# Shaping a minibinder for a DUF4262 domain-containing protein

The binder covers an exposed strand and the surrounding helices of a DUF4262 domain-containing protein from Sphingomonadaceae. This surface offers backbone groups for hydrogen bonding and hydrophobic patches bordered by arginines. All structures and effects described here come from computation, not from experiment.

Target sequence: MRSMPVSALYTIGNARLGLPELLIIGNFAPPLMASVLNEVGRRMRQADQVPDRDIDIGGAFPIRPRLAGATSRSACTNQVGRFLGHEEYAVVQLLLPDPMGLYPGEAGCDPRYDVPRP

Starting binder, 77 residues: SPNPFDLFVFPPPKDKGKKSMAPQMHFVVDPELEKEMEDFLKKEKEELKKKGYNPTFEVKKEPIGDGVYFSVDVYVN

Predicted complex (target, then binder):
């Protein structure tokens, strides 16, 4: 069975602190995705809170966190469970806005940004 | 991203070693976990050897802010 394409990037390690792993889905540049994951991760760890509101990291529009469904762990972040040795972790997807400030699932969102929300 | 139209920033798996196990492994870890992640990848390679494969792991690491971005290509016999 064909696995998910190289269109997702995620963190490994936050679950050891009782925090969710962070996930970006989409064909964005890897350095961009990695930078966003790292910065939001840093803020999340400093606050010791699950992100639940829009996050302004300096772009034109904020990053929007979304709790991913339970099945997303096996489909999108499979190395996390292997690294941890168990599947007891949460995943927060970070939604990136399109150039007009629209997020995945909103009417008119640019199709290239309108990524799955597992 | 300054160029959201660059949809193929990730290279496809290389064909020169016959097969990749694709997809390639990509993730970001805190720098304090870098060594443990390297050890984990060694264990993953040994697990493949136990299953009868002859694996090669090509590991690239890049610092990204306070984190480390791992990009790992896995090839088997």
């Amino acid at each position: 069975m064909r696995s998910m394409p190289v269109s997702a990037l995620y963190t490994i390690g936050n679950a050891r602190l009782g925090l969710p792993e962070l996930l970006i889905i989409g064909n964005f540049a890897p350095p961009l995705m990695a930078s966003v994951l790292n910065e939001v991760g840093r803020r999340m760890r400093q606050a010791d809170q699950v992100p639940d509101r829009d996050i302004d990291i300096g772009g034109a529009f904020p990053i929007r966190p979304r709790l991913a469904g339970a099945t997303s762990r096996s489909a999108c972040t499979n190395q996390v469970g292997r690294f941890l040795g168990h599947e007891e972790y949460a995943v927060v997807q970070l939604l990136l806005p399109d150039p007009m400030g629209l997020y995945p699932g909103e009417a008119g969102c640019d199709p290239r940004y309108d990524v799955p929300r597992p | 991203s300054p160029n959201p139209f660059d949809l193929f920033v990730f290279p496809p798996p290389k064909d020169k070693g016959k097969k990749s196990m694709a997809p390639q492994m990509h993730f970001v870890v805190d720098p304090e976990l870098e060594k443990e992640m390297e050890d984990f990848l060694k264990k993953e390679k040994e697990e493949l050897k136990k299953k009868g494969y002859n694996p090669t792991f090509e590991v690239k690491k890049e610092p990204i802010g306070d984190g480390v971005y791992f990009s790992v290509d896995v090839y088997v016999n």

At the start, the binder's first strand pairs with the target's backbone at Y10 and I12. Its first helix lies against target R82 and F83, and its other strands reach the target helix that carries A34 and N38. Mutations always refer to binder residues.

## 1. L33->V

L33, in the binder's first helix, only grazes target I12, G13 and R16. With valine, predicted affinity decreases, so leucine stays. The mutant has no reliable modelled placement on the target. Valine is shorter and less suited to a helix, either of which may contribute.

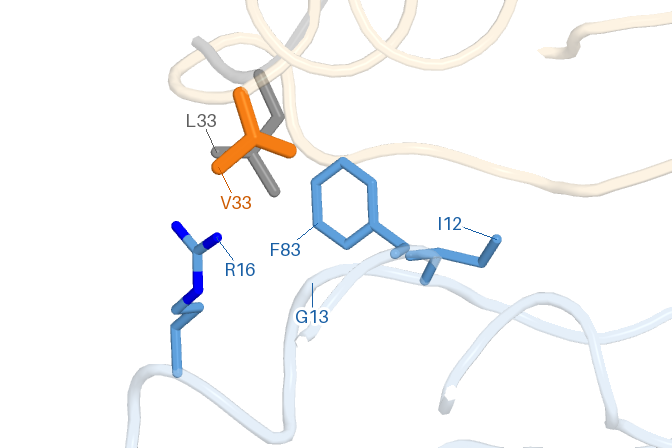
L33->V beside target I12, G13, R16 and F83, with the old side chain in gray, the new one in orange and target residues in blue. Throughout, dashed lines are the polar contacts of just the one model drawn; some don't hold up in repeat predictions, and the text doesn't count them.

## 2. F10->V

The loop residue F10 rests against target P30. Predicted affinity increases, and this mutant becomes the best design so far. V10 makes no lasting contact, but the binder shifts and its D66 gains a hydrogen bond to target N38. The benefit may therefore be indirect, coming from how the binder sits.

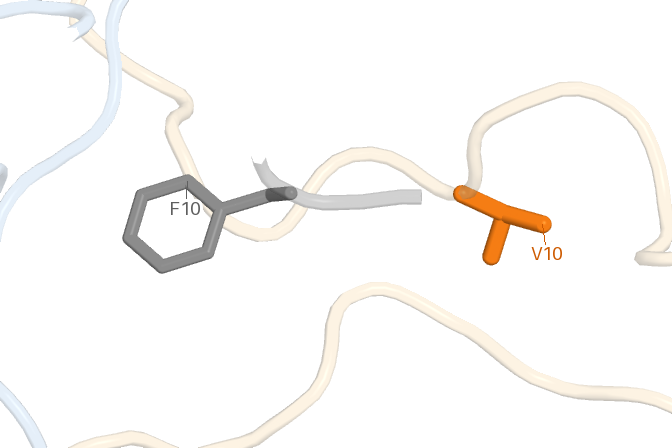
F10->V, with the old binder superimposed on the new pose.

## 3. E36->A and I64->T

E36 forms a salt bridge with target R16 and touches F83. I64 lies against target A34, S35 and N38, and its backbone hydrogen-bonds to N38. Together the mutations decrease predicted affinity, and neither is kept.

A36 still touches target F83, while binder E32 takes over the bridge to R16. T64 adds a hydrogen bond to target N38 but loses the packing. Binder D66 and G67 lose their bonds to N38, and binder D30 its bridge to target R45. Lost packing is a plausible cost, though the two mutations cannot be judged separately.

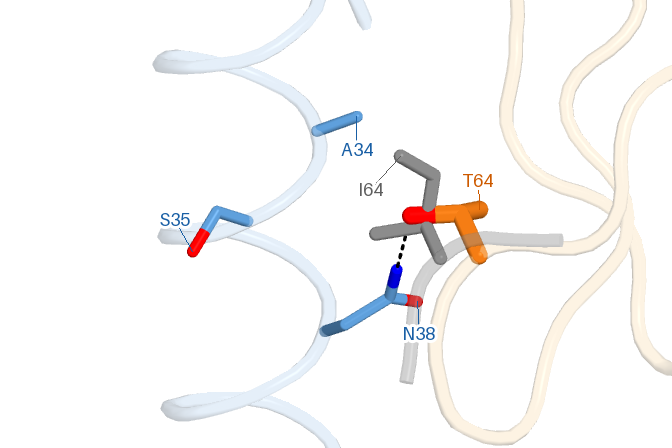
I64->T with target A34, S35 and N38.

## 4. V28->T

V28 pairs its backbone with target Y10 and I12 and contacts A34. Threonine increases predicted affinity and is carried forward with V10.

The backbone pairing survives a shift in pose, and T28 now fits against target T11, L37 and N38, hydrogen-bonding to N38. Binder D66 and G67 give up their bonds to that asparagine, D66 comes near the like-charged target E39, and binder F8 and I64 reach target R112 and P31, respectively. Threonine probably suits this site because it keeps valine's strand-favoring branched shape while offering a hydroxyl to a polar neighbor.

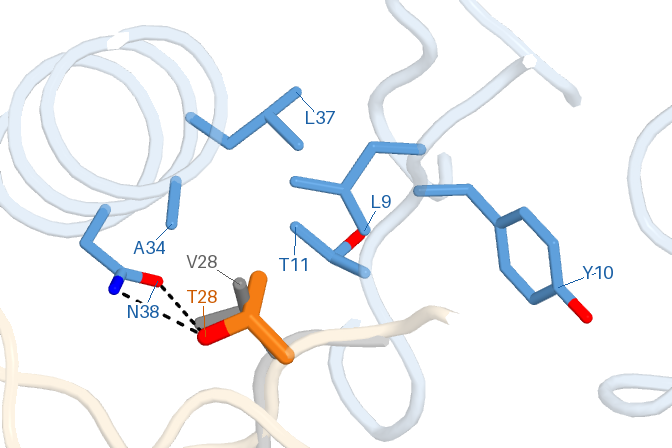
V28->T with target L9, Y10, T11, A34, L37 and N38.

## 5. F27->V

F27, on the pairing strand, lies against target Y10, I12 and Q79. Predicted affinity is about unchanged, and the mutation is not kept. V27 retains target Y10 and I12, while in the shifted pose binder L7 picks up Q79 and binder H26 bonds to the Y10 backbone. These gains may offset the missing ring.

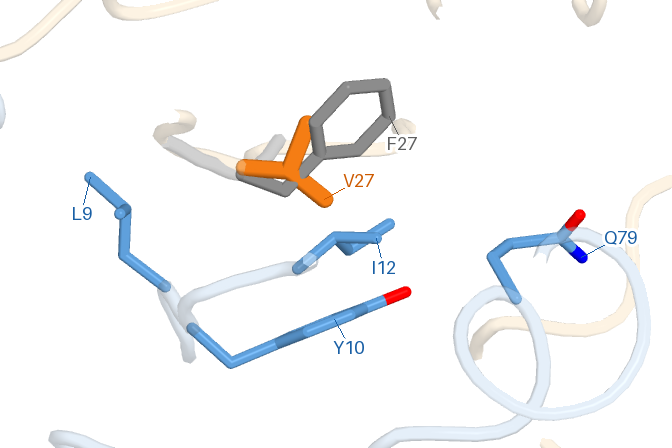
F27->V with target L9, Y10, I12 and Q79.

## 6. F5->Y and F8->I

In the binder's N-terminal loop, F5 touches target V36 and F8 touches target R112. The pair makes little difference to predicted affinity and is set aside. The binder moves, Y5 meets target C76, and I8 finds no stable partner, suggesting that the R112 contact is worth little.

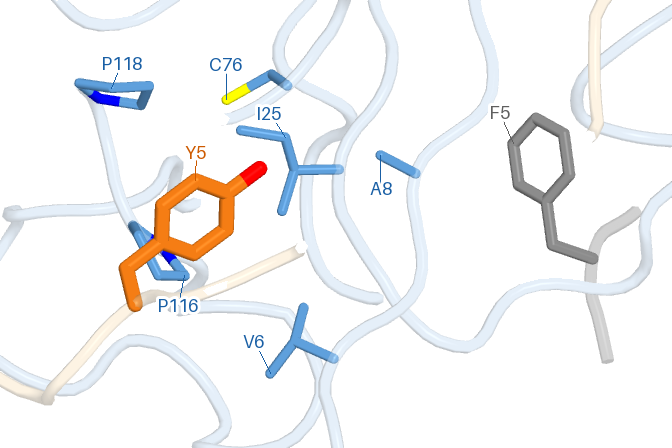
F5->Y with target V6, A8, I25, C76, P116 and P118, the old binder overlaid on the new pose.

## 7. M37->L

From the first helix, M37 reaches both I12 and F83 of the target. Predicted affinity decreases sharply, so methionine stays. L37 keeps F83 but loses I12, and binder F8 leaves target R112. Although both side chains are hydrophobic, the long, flexible methionine seems to span a gap between the target's strand and helix that branched leucine cannot.

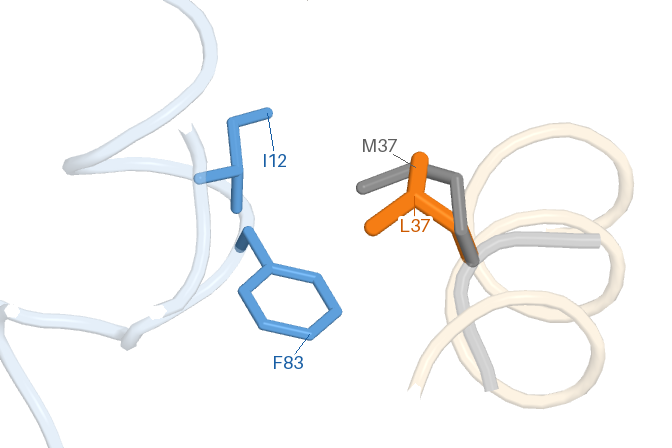
M37->L with target I12 and F83.

## 8. F40->I and G67->N

F40 sits against target R82 and F83, while G67 just brushes target N38. A large decrease in predicted affinity follows, and both mutations are dropped. No dependable pose emerges. Isoleucine may be a poor substitute for a flat ring, or asparagine may crowd a spot suited to glycine, but this mutant cannot tell us which matters.

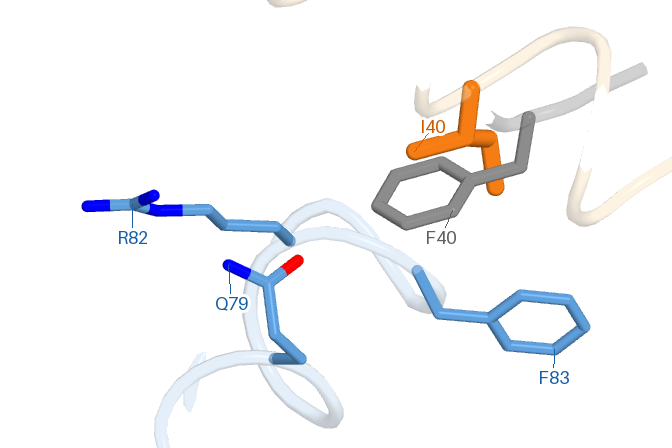
F40->I with target Q79, R82 and F83.

## 9. L7->F

The loop residue L7 makes only glancing contact with target Y113. Predicted affinity holds roughly level, and leucine is retained. After a shift in pose, F7 is just as lightly engaged with target N78, so the larger ring apparently finds nothing to fill.

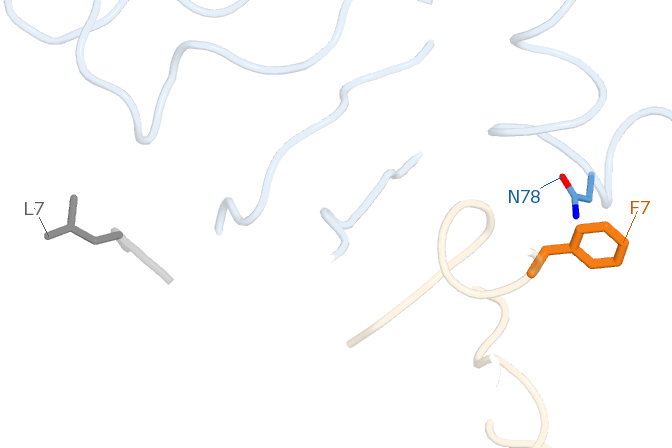
L7->F near target N78, with the old binder overlaid on the new pose.

## 10. V9->L

V9 forms a backbone hydrogen bond with target N27 and leans on target F28 and A29. Leucine leaves predicted affinity much as it was and is not adopted. L9 has no persistent contact, which implies that valine's interactions contribute little, however convincing they look.

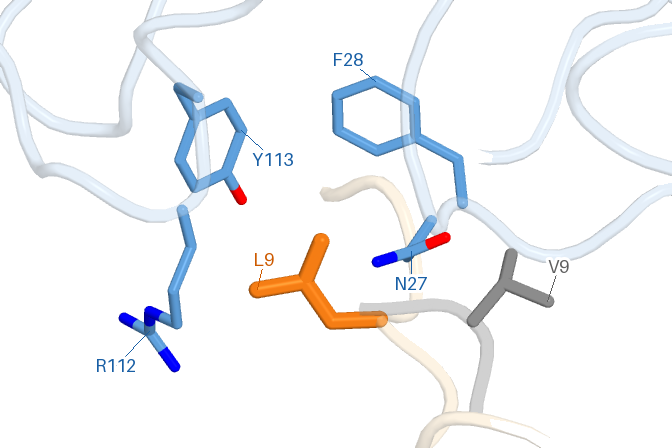
V9->L with target N27, F28, R112 and Y113, the old binder overlaid on the new pose.

## 11. N3->D

N3, near the start of the chain, scarcely reaches target A60. There is no clear change in predicted affinity, and asparagine remains. The pose shifts and D3 holds no contact, so the added charge probably faces solvent.

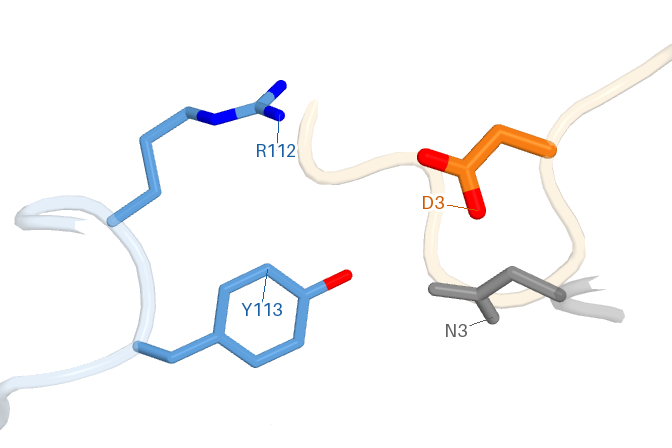
N3->D with target R112 and Y113, the old binder overlaid on the new pose.

## 12. F27->Y and D30->L

F27 contacts target Y10, I12 and Q79, and D30, in the loop just past the strand, forms a salt bridge with target R45. Predicted affinity increases, and both mutations join V10 and T28 in the best design so far.

Y27 keeps the same partners. L30 nestles against target G13 and R45 and bonds to the I12 backbone, although binder V29 loses its contact with I12. In the shifted pose, binder D66 leaves target E39 and bridges to R45. The gain may come from covering the arginine's nonpolar stem while another residue meets its charge, but neither mutation is tested alone.

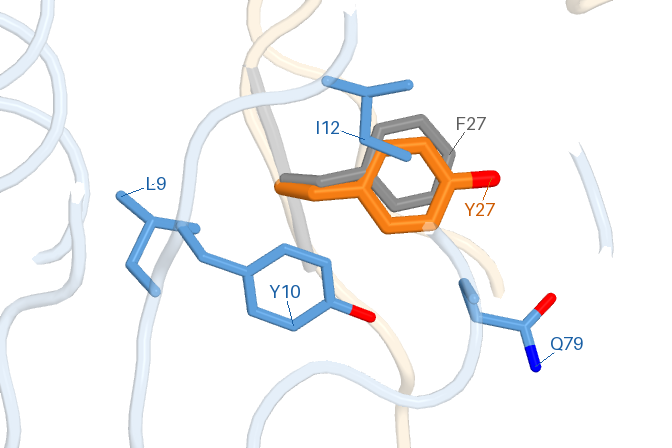
F27->Y with target L9, Y10, I12 and Q79.

## 13. F8->P

In the best design so far, F8 has no regular partner on the target. With proline, predicted affinity stays about the same, and the mutation is left out. The pose moves, but P8 is equally unengaged, so this loop appears to tolerate a restricted backbone.

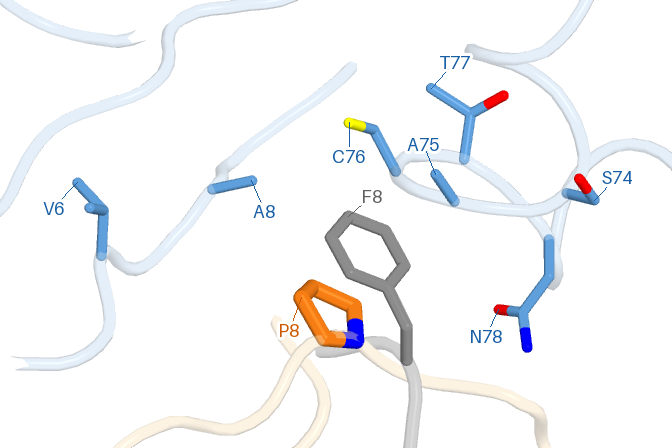
F8->P with target V6, A8, S74, A75, C76, T77 and N78.

## 14. L30->Y

L30 lies against target G13 and R45, its backbone bonded to target I12. Tyrosine decreases predicted affinity greatly, and leucine is kept. The mutant cannot be placed with confidence. One reasonable inference is that a bulky, rigid ring does not fit so close to the target's backbone and disturbs the strand pairing.

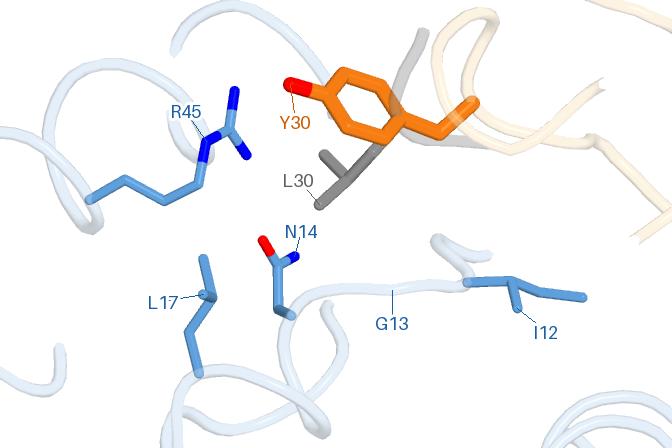
L30->Y with target I12, G13, N14, L17 and R45, the mutant overlaid on the earlier design's pose.

## 15. N3->Q

N3 now makes no sustained contact with the target. Lengthening it to glutamine has little effect on predicted affinity, and the change is not kept. The binder shifts, yet Q3 also stays free, as expected of a position outside the core interface.

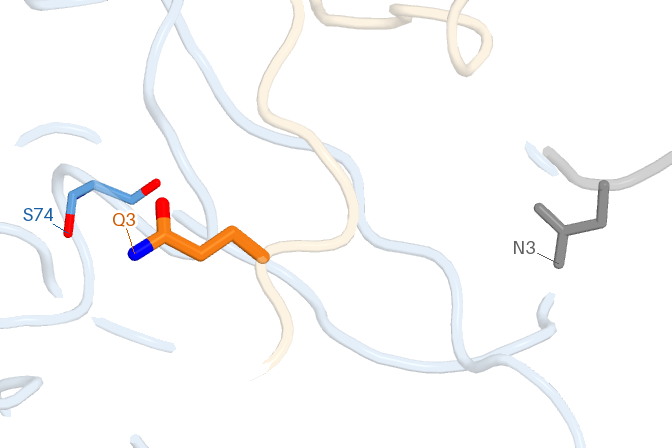
N3->Q near target S74, with the old binder overlaid on the new pose.

## 16. D66->L

The loop residue D66 forms a salt bridge with target R45. Predicted affinity is essentially unchanged, so aspartate stays. In an altered pose, L66 rests on target R42 instead. The new packing may compensate for the lost bridge, or the bridge may contribute little, as is common near solvent.

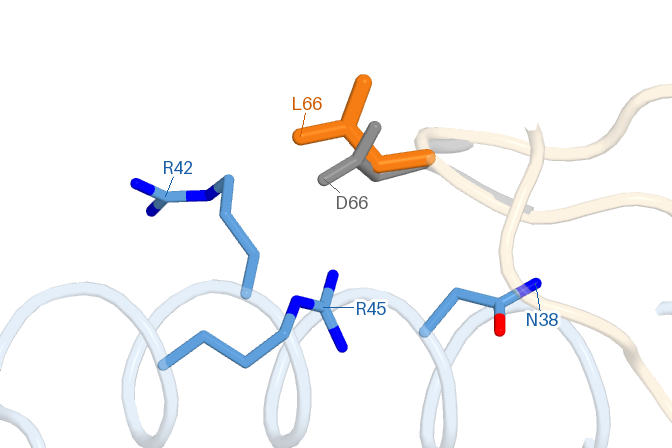
D66->L with target N38, R42 and R45.

## 17. F8->L

F8 still lacks a consistent target contact. Leucine brings no real change in predicted affinity and is passed over. The pose shifts and L8 merely skims target A8 and C76, probably too lightly to matter.

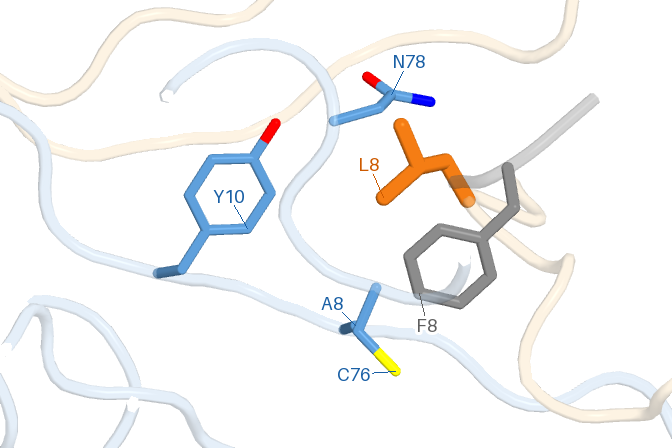
F8->L with target A8, Y10, C76 and N78, the old binder overlaid on the new pose.

## 18. F5->M and F8->W

Neither F5 nor F8 holds on to the target in the best design so far. Predicted affinity remains about level, and both phenylalanines stay. As the binder shifts, W8 reaches target F28 while M5 stays free. Once more, a contact from this loop seems to add little.

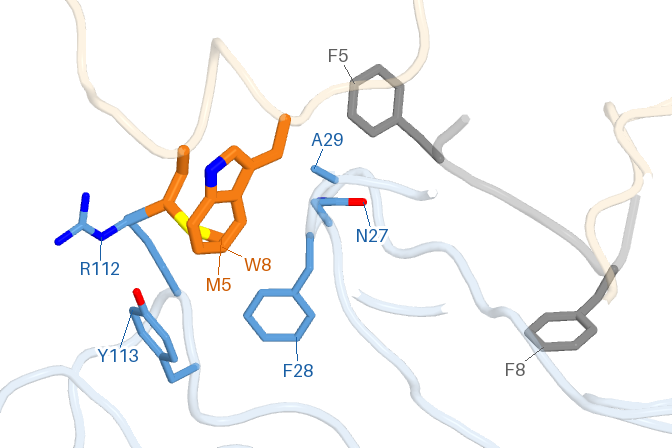
F8->W and F5->M with target N27, F28, A29, R112 and Y113, the old binder overlaid on the new pose.

## The best design and what the target wants

The best design overall is mutant 12, which carries F10->V, F27->Y, V28->T and D30->L. Its predicted affinity is far higher than that of the start, and its interface is modelled with confidence.

Final binder: SPNPFDLFVVPPPKDKGKKSMAPQMHYTVLPELEKEMEDFLKKEKEELKKKGYNPTFEVKKEPIGDGVYFSVDVYVN

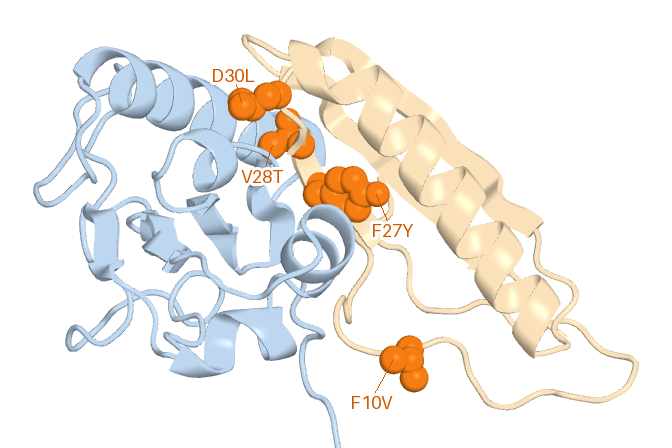
The whole final complex, with the target in pale blue, the binder in pale orange and side chains that differ from the start as orange spheres.

The predictions favor a binder strand paired with target Y10 and I12. Along it, binder position 28 does better with threonine, whose small polar side chain can bond to target N38. Position 27 accepts either an aromatic ring or valine. At position 30, leucine is favored in combination with Y27, whereas tyrosine is strongly disfavored.

On the binder's helix, the predictions favor L33 and especially the long, flexible M37 over the hydrophobic patch at target I12 and F83. They also support keeping aromatic F40, acidic E36 opposite target R16, and, on the other strands, hydrophobic I64 and small G67, although these four are changed only in pairs. Binder E44 bridges to target R82 and binder Y69 covers target L9, P30 and A34, but neither is tested.

The binder's N-terminal loop is largely indifferent to the substitutions tried, apart from F10->V, and position 66 accepts aspartate or leucine. What the predictions disfavor is shorter or more branched side chains on the helix face, and a bulky ring at the end of the pairing strand.